# Substitutions in a minibinder against the acetolactate synthase small subunit

The target is the small subunit of acetolactate synthase from Thermoproteaceae, or possibly one domain of it. Its binding site spans a helix, the loop leading into it and the neighboring β-sheet.

Target sequence: MINLRIPQSMDYVGRVVSIVRRAKVTVRTMDVEMKDTAYEVNIQVEGPADEIKWLVAKLDKLPEVLEIREIPIQAAAVAAAVTKGNI

Starting minibinder, 91 residues: MVKILYEDEKDKKKIEKKLLKAGLSKKDIDKLFKGEASEDEAFSILSKIVKHIRRVLIASAGNMVYIIIGFKEDNKPISKELVKKLLSFNN

Backbone model:
């Protein structure tokens, strides 16, 4: 899971979506929620560690990204929520 | 392309009324329901009503991006049926 904070602007959300969709990873969901004075964005991704690292680095370069973290989660937990995978 | 999800035609009309009340044009709203807005266009449209939005759930499948809008005026969580619909597009 990638967790990031951005200013409350849907234009910034759109840029994040565009970058995430270009990555060679599977995006399960993206949850944008208003927290205090910023959007907290949680992105459920699955893929090779190198591709996820590239995605985090790409997002971190955006000047609108106030904070970014990679939070290890099991793909099985995401798959259980979606009820799809063999993970 | 970006498309707003809804449960049924009754839910679609409720969402449309909220979007109109928030200040969007009928033309822009129709694009979002039909999935005819590009990503840049859709999120630019949504940026006009940021103060009315509490939460957005997003899923991507192929060239489509599906969204569920959680409005601040709504006191209820996003419908489980609608979330299931959103997640079905990841298949």
């Amino acid at each position: 899971m990638i967790n990031l904070r951005i200013p409350q602007s849907m234009d910034y959300v759109g840029r994040v979506v565009s970058i995430v969709r270009r990555a060679k990873v599977t995006v399960r969901t993206m949850d944008v929620e208003m927290k205090d004075t910023a959007y907290e964005v949680n992105i459920q991704v699955e893929g090779p560690a190198d591709e996820i690292k590239w995605l985090v680095a790409k997002l971190d370069k955006l000047p609108e990204v106030l904070e970014i973290r990679e939070i290890p989660i099991q793909a099985a937990a995401v798959a259980a929520a979606v009820t799809k995978g063999n993970i | 392309m970006v498309k707003i999800l809804y449960e049924d035609e009754k839910d679609k009309k409720k969402i449309e009324k909220k979007l109109l009340k928030a200040g969007l044009s009928k033309k822009d709203i129709d694009k979002l329901f039909k999935g005819e807005a590009s990503e840049d266009e859709a999120f630019s449209i949504l940026s006009k009503i940021v103060k009315h939005i509490r939460r957005v759930l997003i899923a991507s499948a192929g060239n489509m991006v599906y969204i569920i809008i959680g409005f601040k005026e709504d006191n209820k969580p996003i419908s489980k049926e609608l979330v299931k619909k959103l997640l079905s597009f990841n298949n």

The binder's third helix lies against the target's Met10, Val13, Gly14 and Val17, while its second strand pairs with the target backbone at Met30, Val32 and Met34. Several binder residues also gather around the target's Arg21.

All structures and binding effects here are computed rather than measured. Each design is built on and compared with the template, meaning the best design so far.

## S47T + V56T

With S47T + V56T, the binder is predicted to perform like the starting template. Ser47 only grazes the target's Met10 and Asp11, whereas Thr47 hydrogen bonds to their backbone. On the binder's strand, Thr56 keeps valine's backbone pairing with the target's Val32. The added hydrogen bonds bring no net benefit, and the template stays.

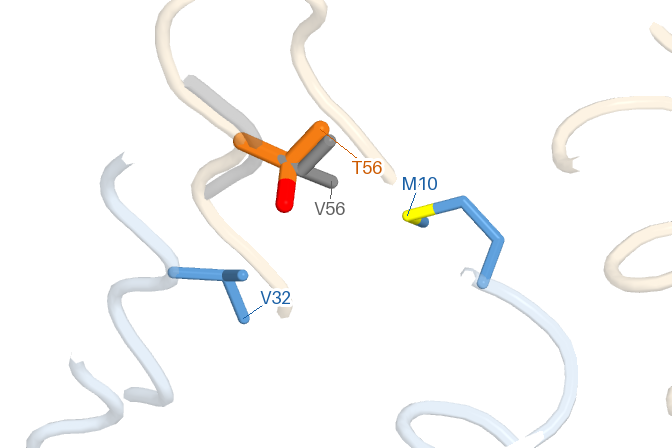
V56T beside the target's Met10 and Val32, with the old side chain in gray, the new one in orange and target residues in blue. Dashes in these pictures mark polar contacts in a single prediction; the text follows the consensus of the predictions, so the two can differ.

## V50D + I78F

The next change is V50D + I78F, and the predicted outcome is better binding. In the third helix, Val50 rests against the target's Gln8 and Met10. Asp50 contacts the target's Gln8, Ser9 and Tyr39, with hydrogen bonds to Tyr39, to the Met10 backbone and, through its own backbone, to Gln8. The binder's Ser47 also engages the target's Met10 and Asp11.

Phe78 merely brushes the target's Ile87, where Ile78 had no lasting contact. The polar network is the likelier cause, though this design does not separate the substitutions. Both enter the template.

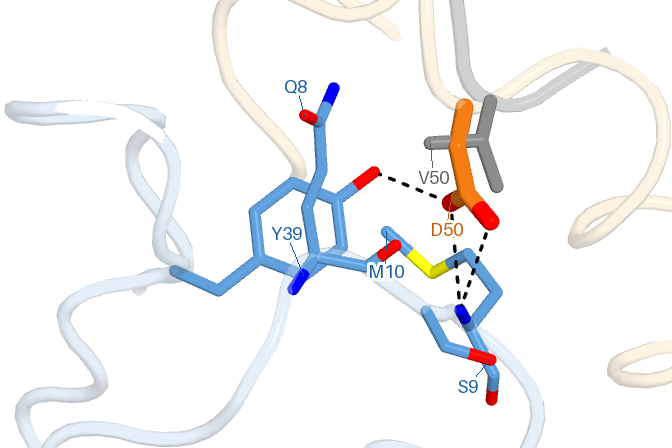
V50D with the target's Gln8, Ser9, Met10 and Tyr39.

## S60P

Relative to the template, S60P raises predicted affinity. Ser60, in the second strand, touches and hydrogen bonds to the target's Arg21. Proline gives up that bond but lies against both Arg21 and the target's Val27. Extra nonpolar contact and a stiffer backbone may outweigh the loss. Pro60 is carried forward.

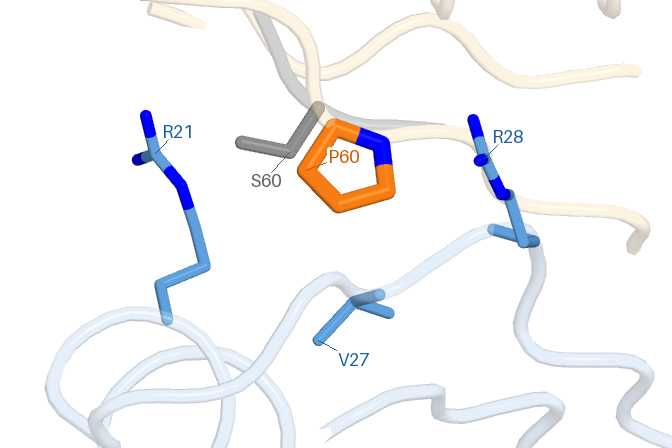
S60P with the target's Arg21, Val27 and Arg28.

## E39S

The E39S design is predicted to match the template. The binder's Glu39 leans on the target's Arg21 and forms a salt bridge with it, while serine only skims the target's Val17. This salt bridge appears dispensable, perhaps because water competes for both charges. The template keeps Glu39.

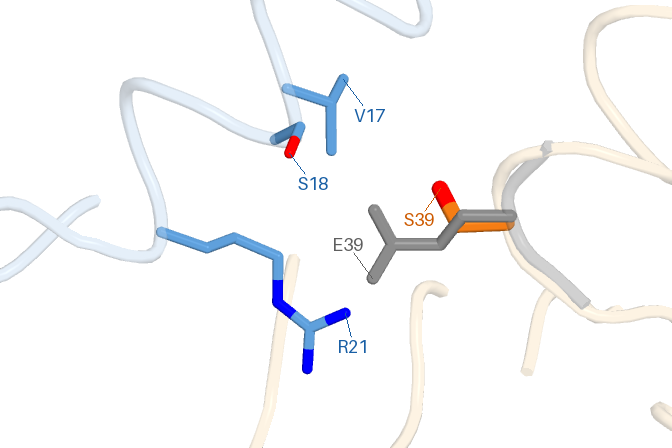
E39S near the target's Val17, Ser18 and Arg21.

## D50I

Introducing D50I brings a decline in predicted binding. Isoleucine still touches the target's Gln8, Ser9 and Tyr39, but aspartate's hydrogen bonds vanish, and the binder's Ser47 loses its hold on the target's Met10 and Asp11. This single substitution suggests that the site rewards hydrogen bonding over greasy bulk. Asp50 stays.

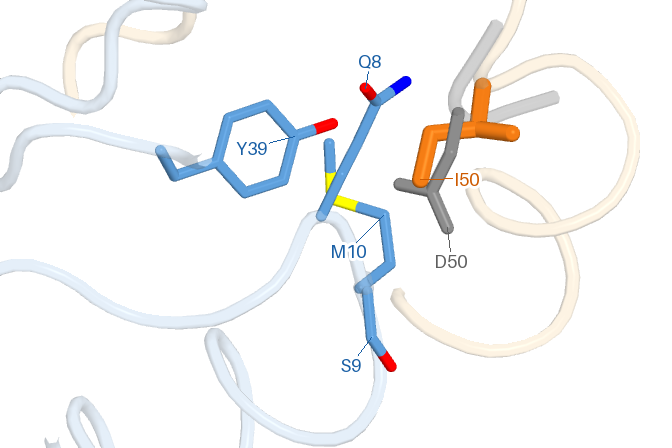
D50I among the target's Gln8, Ser9, Met10 and Tyr39.

## F43D + S44T

Against the template, F43D + S44T lowers predicted affinity sharply. Phe43 covers Met10, Val13, Gly14 and Val17 on the target helix, a surface Asp43 hardly reaches. Thr44 loses serine's faint contact with the target's Asp11. Trading an aromatic ring for a charge beside a nonpolar patch probably does most of the damage, although the substitutions come together. Neither is kept.

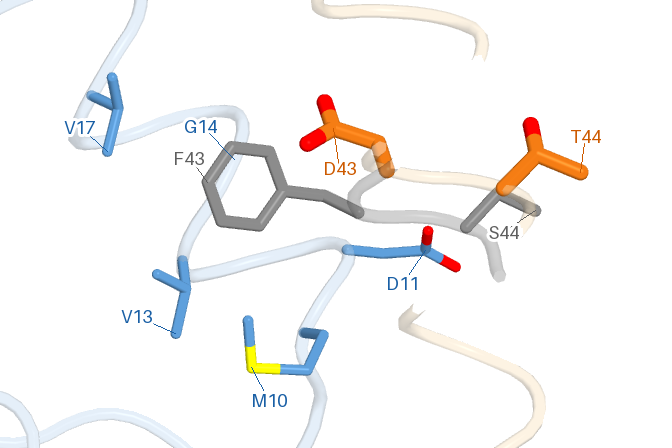
F43D + S44T with the target's Met10, Asp11, Val13, Gly14 and Val17.

## F43V + M64L

Carrying F43V + M64L, the binder is predicted to underperform the template. Of phenylalanine's target partners, Val43 retains only Gly14, and Leu64 loses methionine's glancing contact with the target's Arg21. The binder's Asp50 also drops its hydrogen bond to the target's Tyr39. Valine may be too short for the patch, though position 64 could contribute. The template is unchanged.

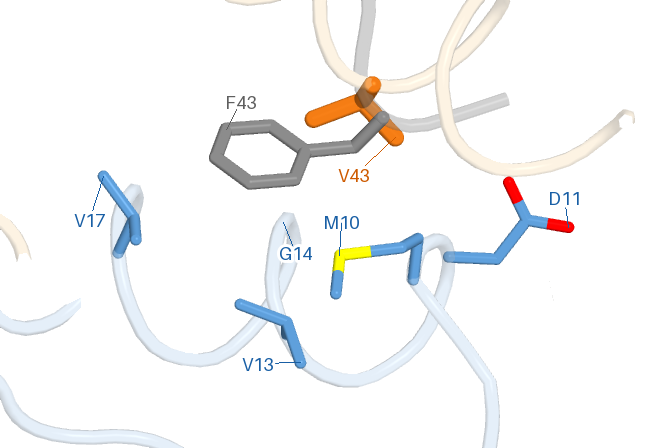
F43V facing the target's Met10, Asp11, Val13, Gly14 and Val17.

## D50Y

The binder receives D50Y, and modelled binding declines. Tyr50 rests only on the target's Gln8, without aspartate's hydrogen bonds or its contacts with the target's Ser9 and Tyr39. A large ring seems a poor stand-in for a compact carboxylate at the start of the target helix. Asp50 remains.

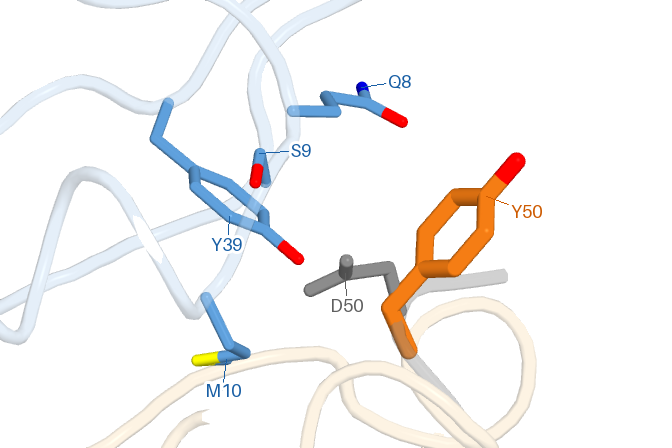
D50Y beside the target's Gln8, Ser9, Met10 and Tyr39.

## R54F + K72F

With the template as the baseline, R54F + K72F lowers computed affinity. Phe54 keeps arginine's backbone bond to the target's Met34 and adds contact with the adjacent Glu33. Phe72 settles on Met34, which lysine only brushed. However, the binder's Asp50 loses touch with the target's Tyr39. That loss, or the removal of two positive charges, may outweigh the new packing. Both substitutions are dropped.

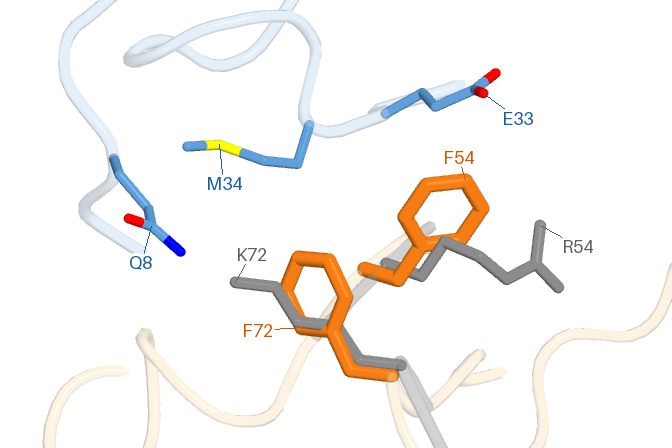
R54F + K72F with the target's Gln8, Glu33 and Met34.

## I53V

The I53V binder is expected to perform like the template. This loop position keeps its contact with the target's Met10 and gains one with the target's Tyr39, while the binder's Ser47 disengages from Met10 and the neighboring Asp11. Either branched side chain seems acceptable, and Ile53 is retained.

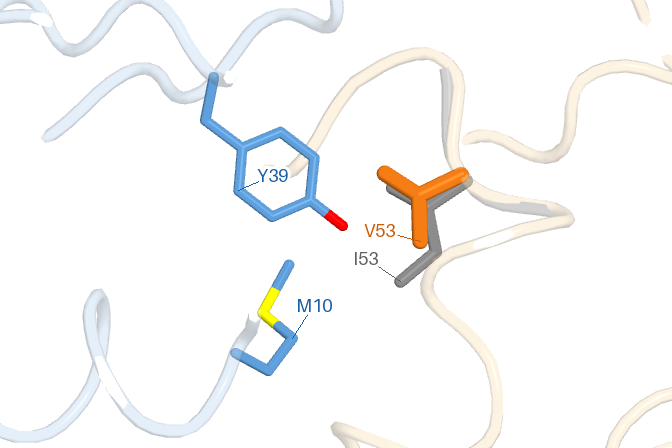
I53V next to the target's Met10 and Tyr39.

## E39W + N90G

The change E39W + N90G leads to weaker predicted binding. Trp39 lies against the target's Val17 and Arg21 but cannot form glutamate's salt bridge. In the binder's last helix, Asn90 hydrogen bonds to the target backbone at Val27 and Arg28 and to the Arg28 side chain, and glycine loses all of this. Since E39S removes the salt bridge without a penalty, the likelier causes are the missing asparagine or tryptophan's bulk. The template stands.

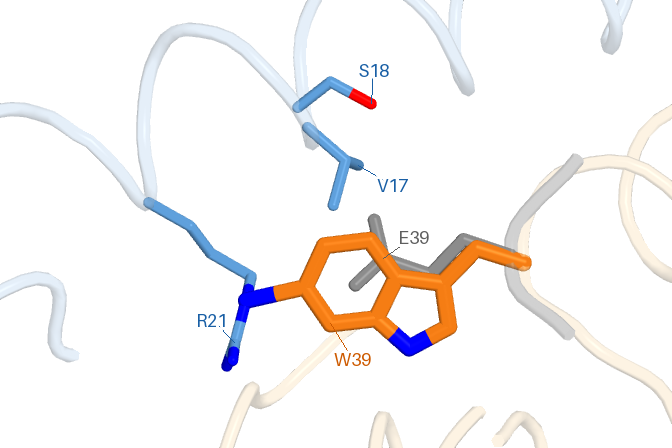
E39W with the target's Val17, Ser18 and Arg21.

## E39D + S47Q

Compared with the template, E39D + S47Q raises predicted affinity. The shorter Asp39 keeps the salt bridge to the target's Arg21 without glutamate's packing. Ser47 touches the target's Met10 and hydrogen bonds to its Asp11, whereas Gln47 bonds to the target's Ser9 and rests against Asp11. These exchanges do not reveal which substitution helps. Both join the template.

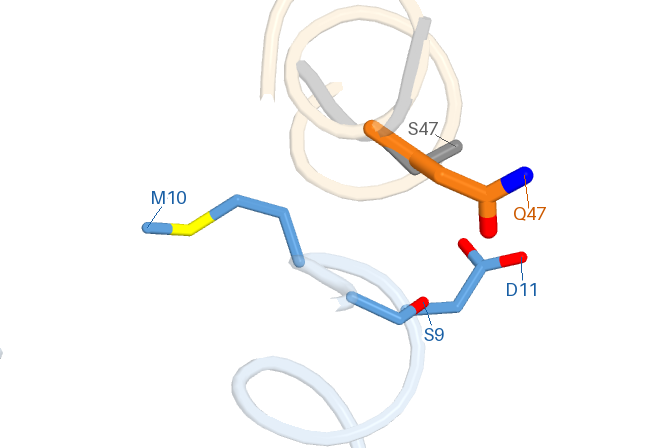
S47Q with the target's Ser9, Met10 and Asp11.

## I15L + Q47S

With I15L + Q47S, the binder performs like the template in the predictions. Position 15 has no lasting target contact with either side chain. Ser47 trades glutamine's bond to the target's Ser9 for its earlier contacts with the target's Met10 and Asp11. This hints that Asp39 matters more to the preceding gain, provided Leu15 is not masking a loss. Ile15 and Gln47 stay.

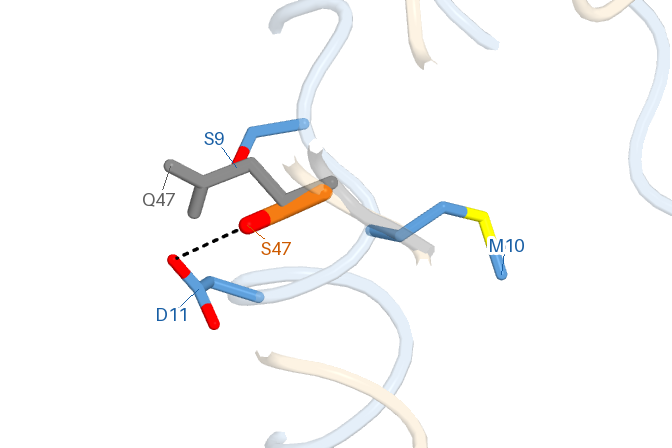
Q47S beside the target's Ser9, Met10 and Asp11.

## I58V

The substitution I58V produces a decline in computed binding. Both residues pair with the backbone of the target's Met30 and nestle against that residue, so the contacts do not explain the result. Valine, one carbon smaller, may fill the space less snugly. Ile58 is kept.

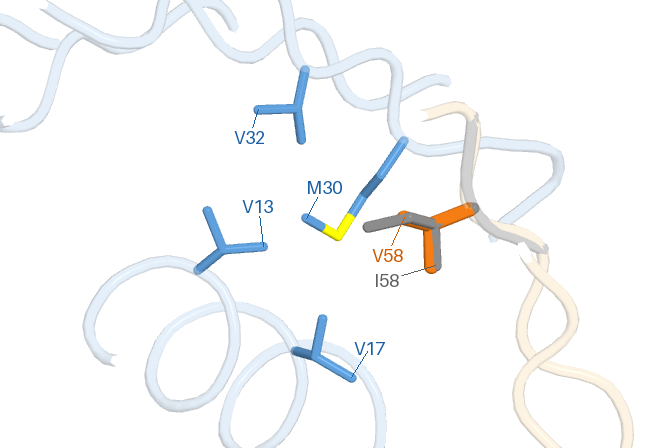
I58V with the target's Val13, Val17, Met30 and Val32.

## F43A + P60V

Relative to the template, F43A + P60V greatly lowers predicted affinity. Ala43 scarcely reaches the target helix that phenylalanine covers. Val60 keeps proline's contact with the target's Arg21 but loses the target's Val27. Nonpolar contact thins at two separate places, and both may contribute. Neither substitution is adopted.

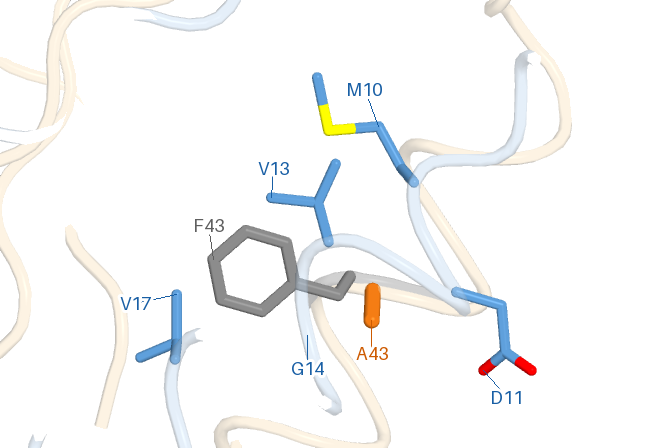
F43A opposite the target's Met10, Asp11, Val13, Gly14 and Val17.

## S44Y

The S44Y design is predicted to bind about as well as the template. Tyrosine, like serine, only grazes the target's Asp11, so the added ring appears to find little to engage. The template keeps Ser44.

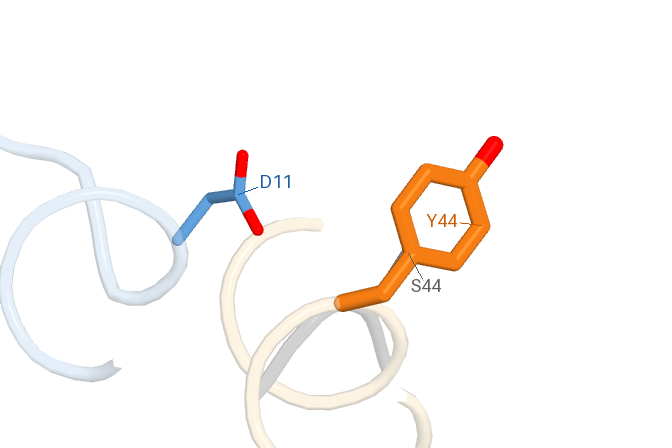
S44Y near the target's Asp11.

## F43M + V56Y

The binder takes on F43M + V56Y, and predicted binding falls steeply. Met43 reaches the target's Met10 and Gly14 but misses its Val13 and Val17. Tyr56 preserves valine's contacts and adds packing against the target's Val32, while the binder's Asp50 loses packing against the target's Gln8 and Tyr39. Poorer coverage of the helix, crowding by tyrosine, or both could be responsible. The pair is not kept.

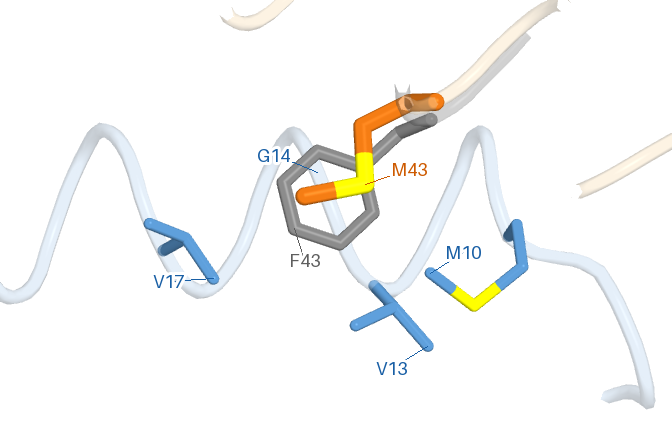
F43M with the target's Met10, Val13, Gly14 and Val17.

## The best design: E39D + S47Q + V50D + S60P + I78F

The best design of the series is the template established by E39D + S47Q. It ranks far above the start in predicted binding, and its interface is modelled with confidence.

Final sequence: MVKILYEDEKDKKKIEKKLLKAGLSKKDIDKLFKGEASDDEAFSILQKIDKHIRRVLIAPAGNMVYIIIGFKEDNKPFSKELVKKLLSFNN

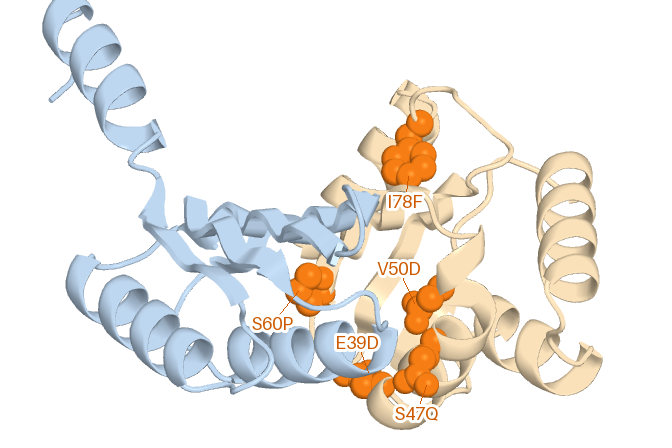
The whole final complex, with the target in pale blue, the binder in pale orange and side chains that differ from the start as orange spheres.

## What this target wants from a binder

Along the target helix, the predictions favor a broad nonpolar side chain at binder position 43 and a compact hydrogen bond acceptor at position 50. Phe43 spans the target's Met10, Val13, Gly14 and Val17, and every design replacing it fares worse, though each carries a second substitution. The evidence for Asp50, which bonds to the target's Met10 backbone and Tyr39, is more direct: isoleucine and tyrosine each weaken predicted binding on their own.

Along the target sheet, the favored binder pairs its strand with Met30, Val32 and Met34, and has isoleucine rather than valine at position 58. Proline at binder position 60 adds contact with the target's Val27. The best design also holds the target's Arg21 with Asp39, and the backbone of the target's Val27 and Arg28 with Asn90, although neither contribution is isolated. Binder positions 44, 47 and 53 appear more forgiving.

The predictions argue against shrinking the binder's nonpolar anchors, and against adding hydrophobic bulk at the expense of the hydrogen bonds around its Asp50.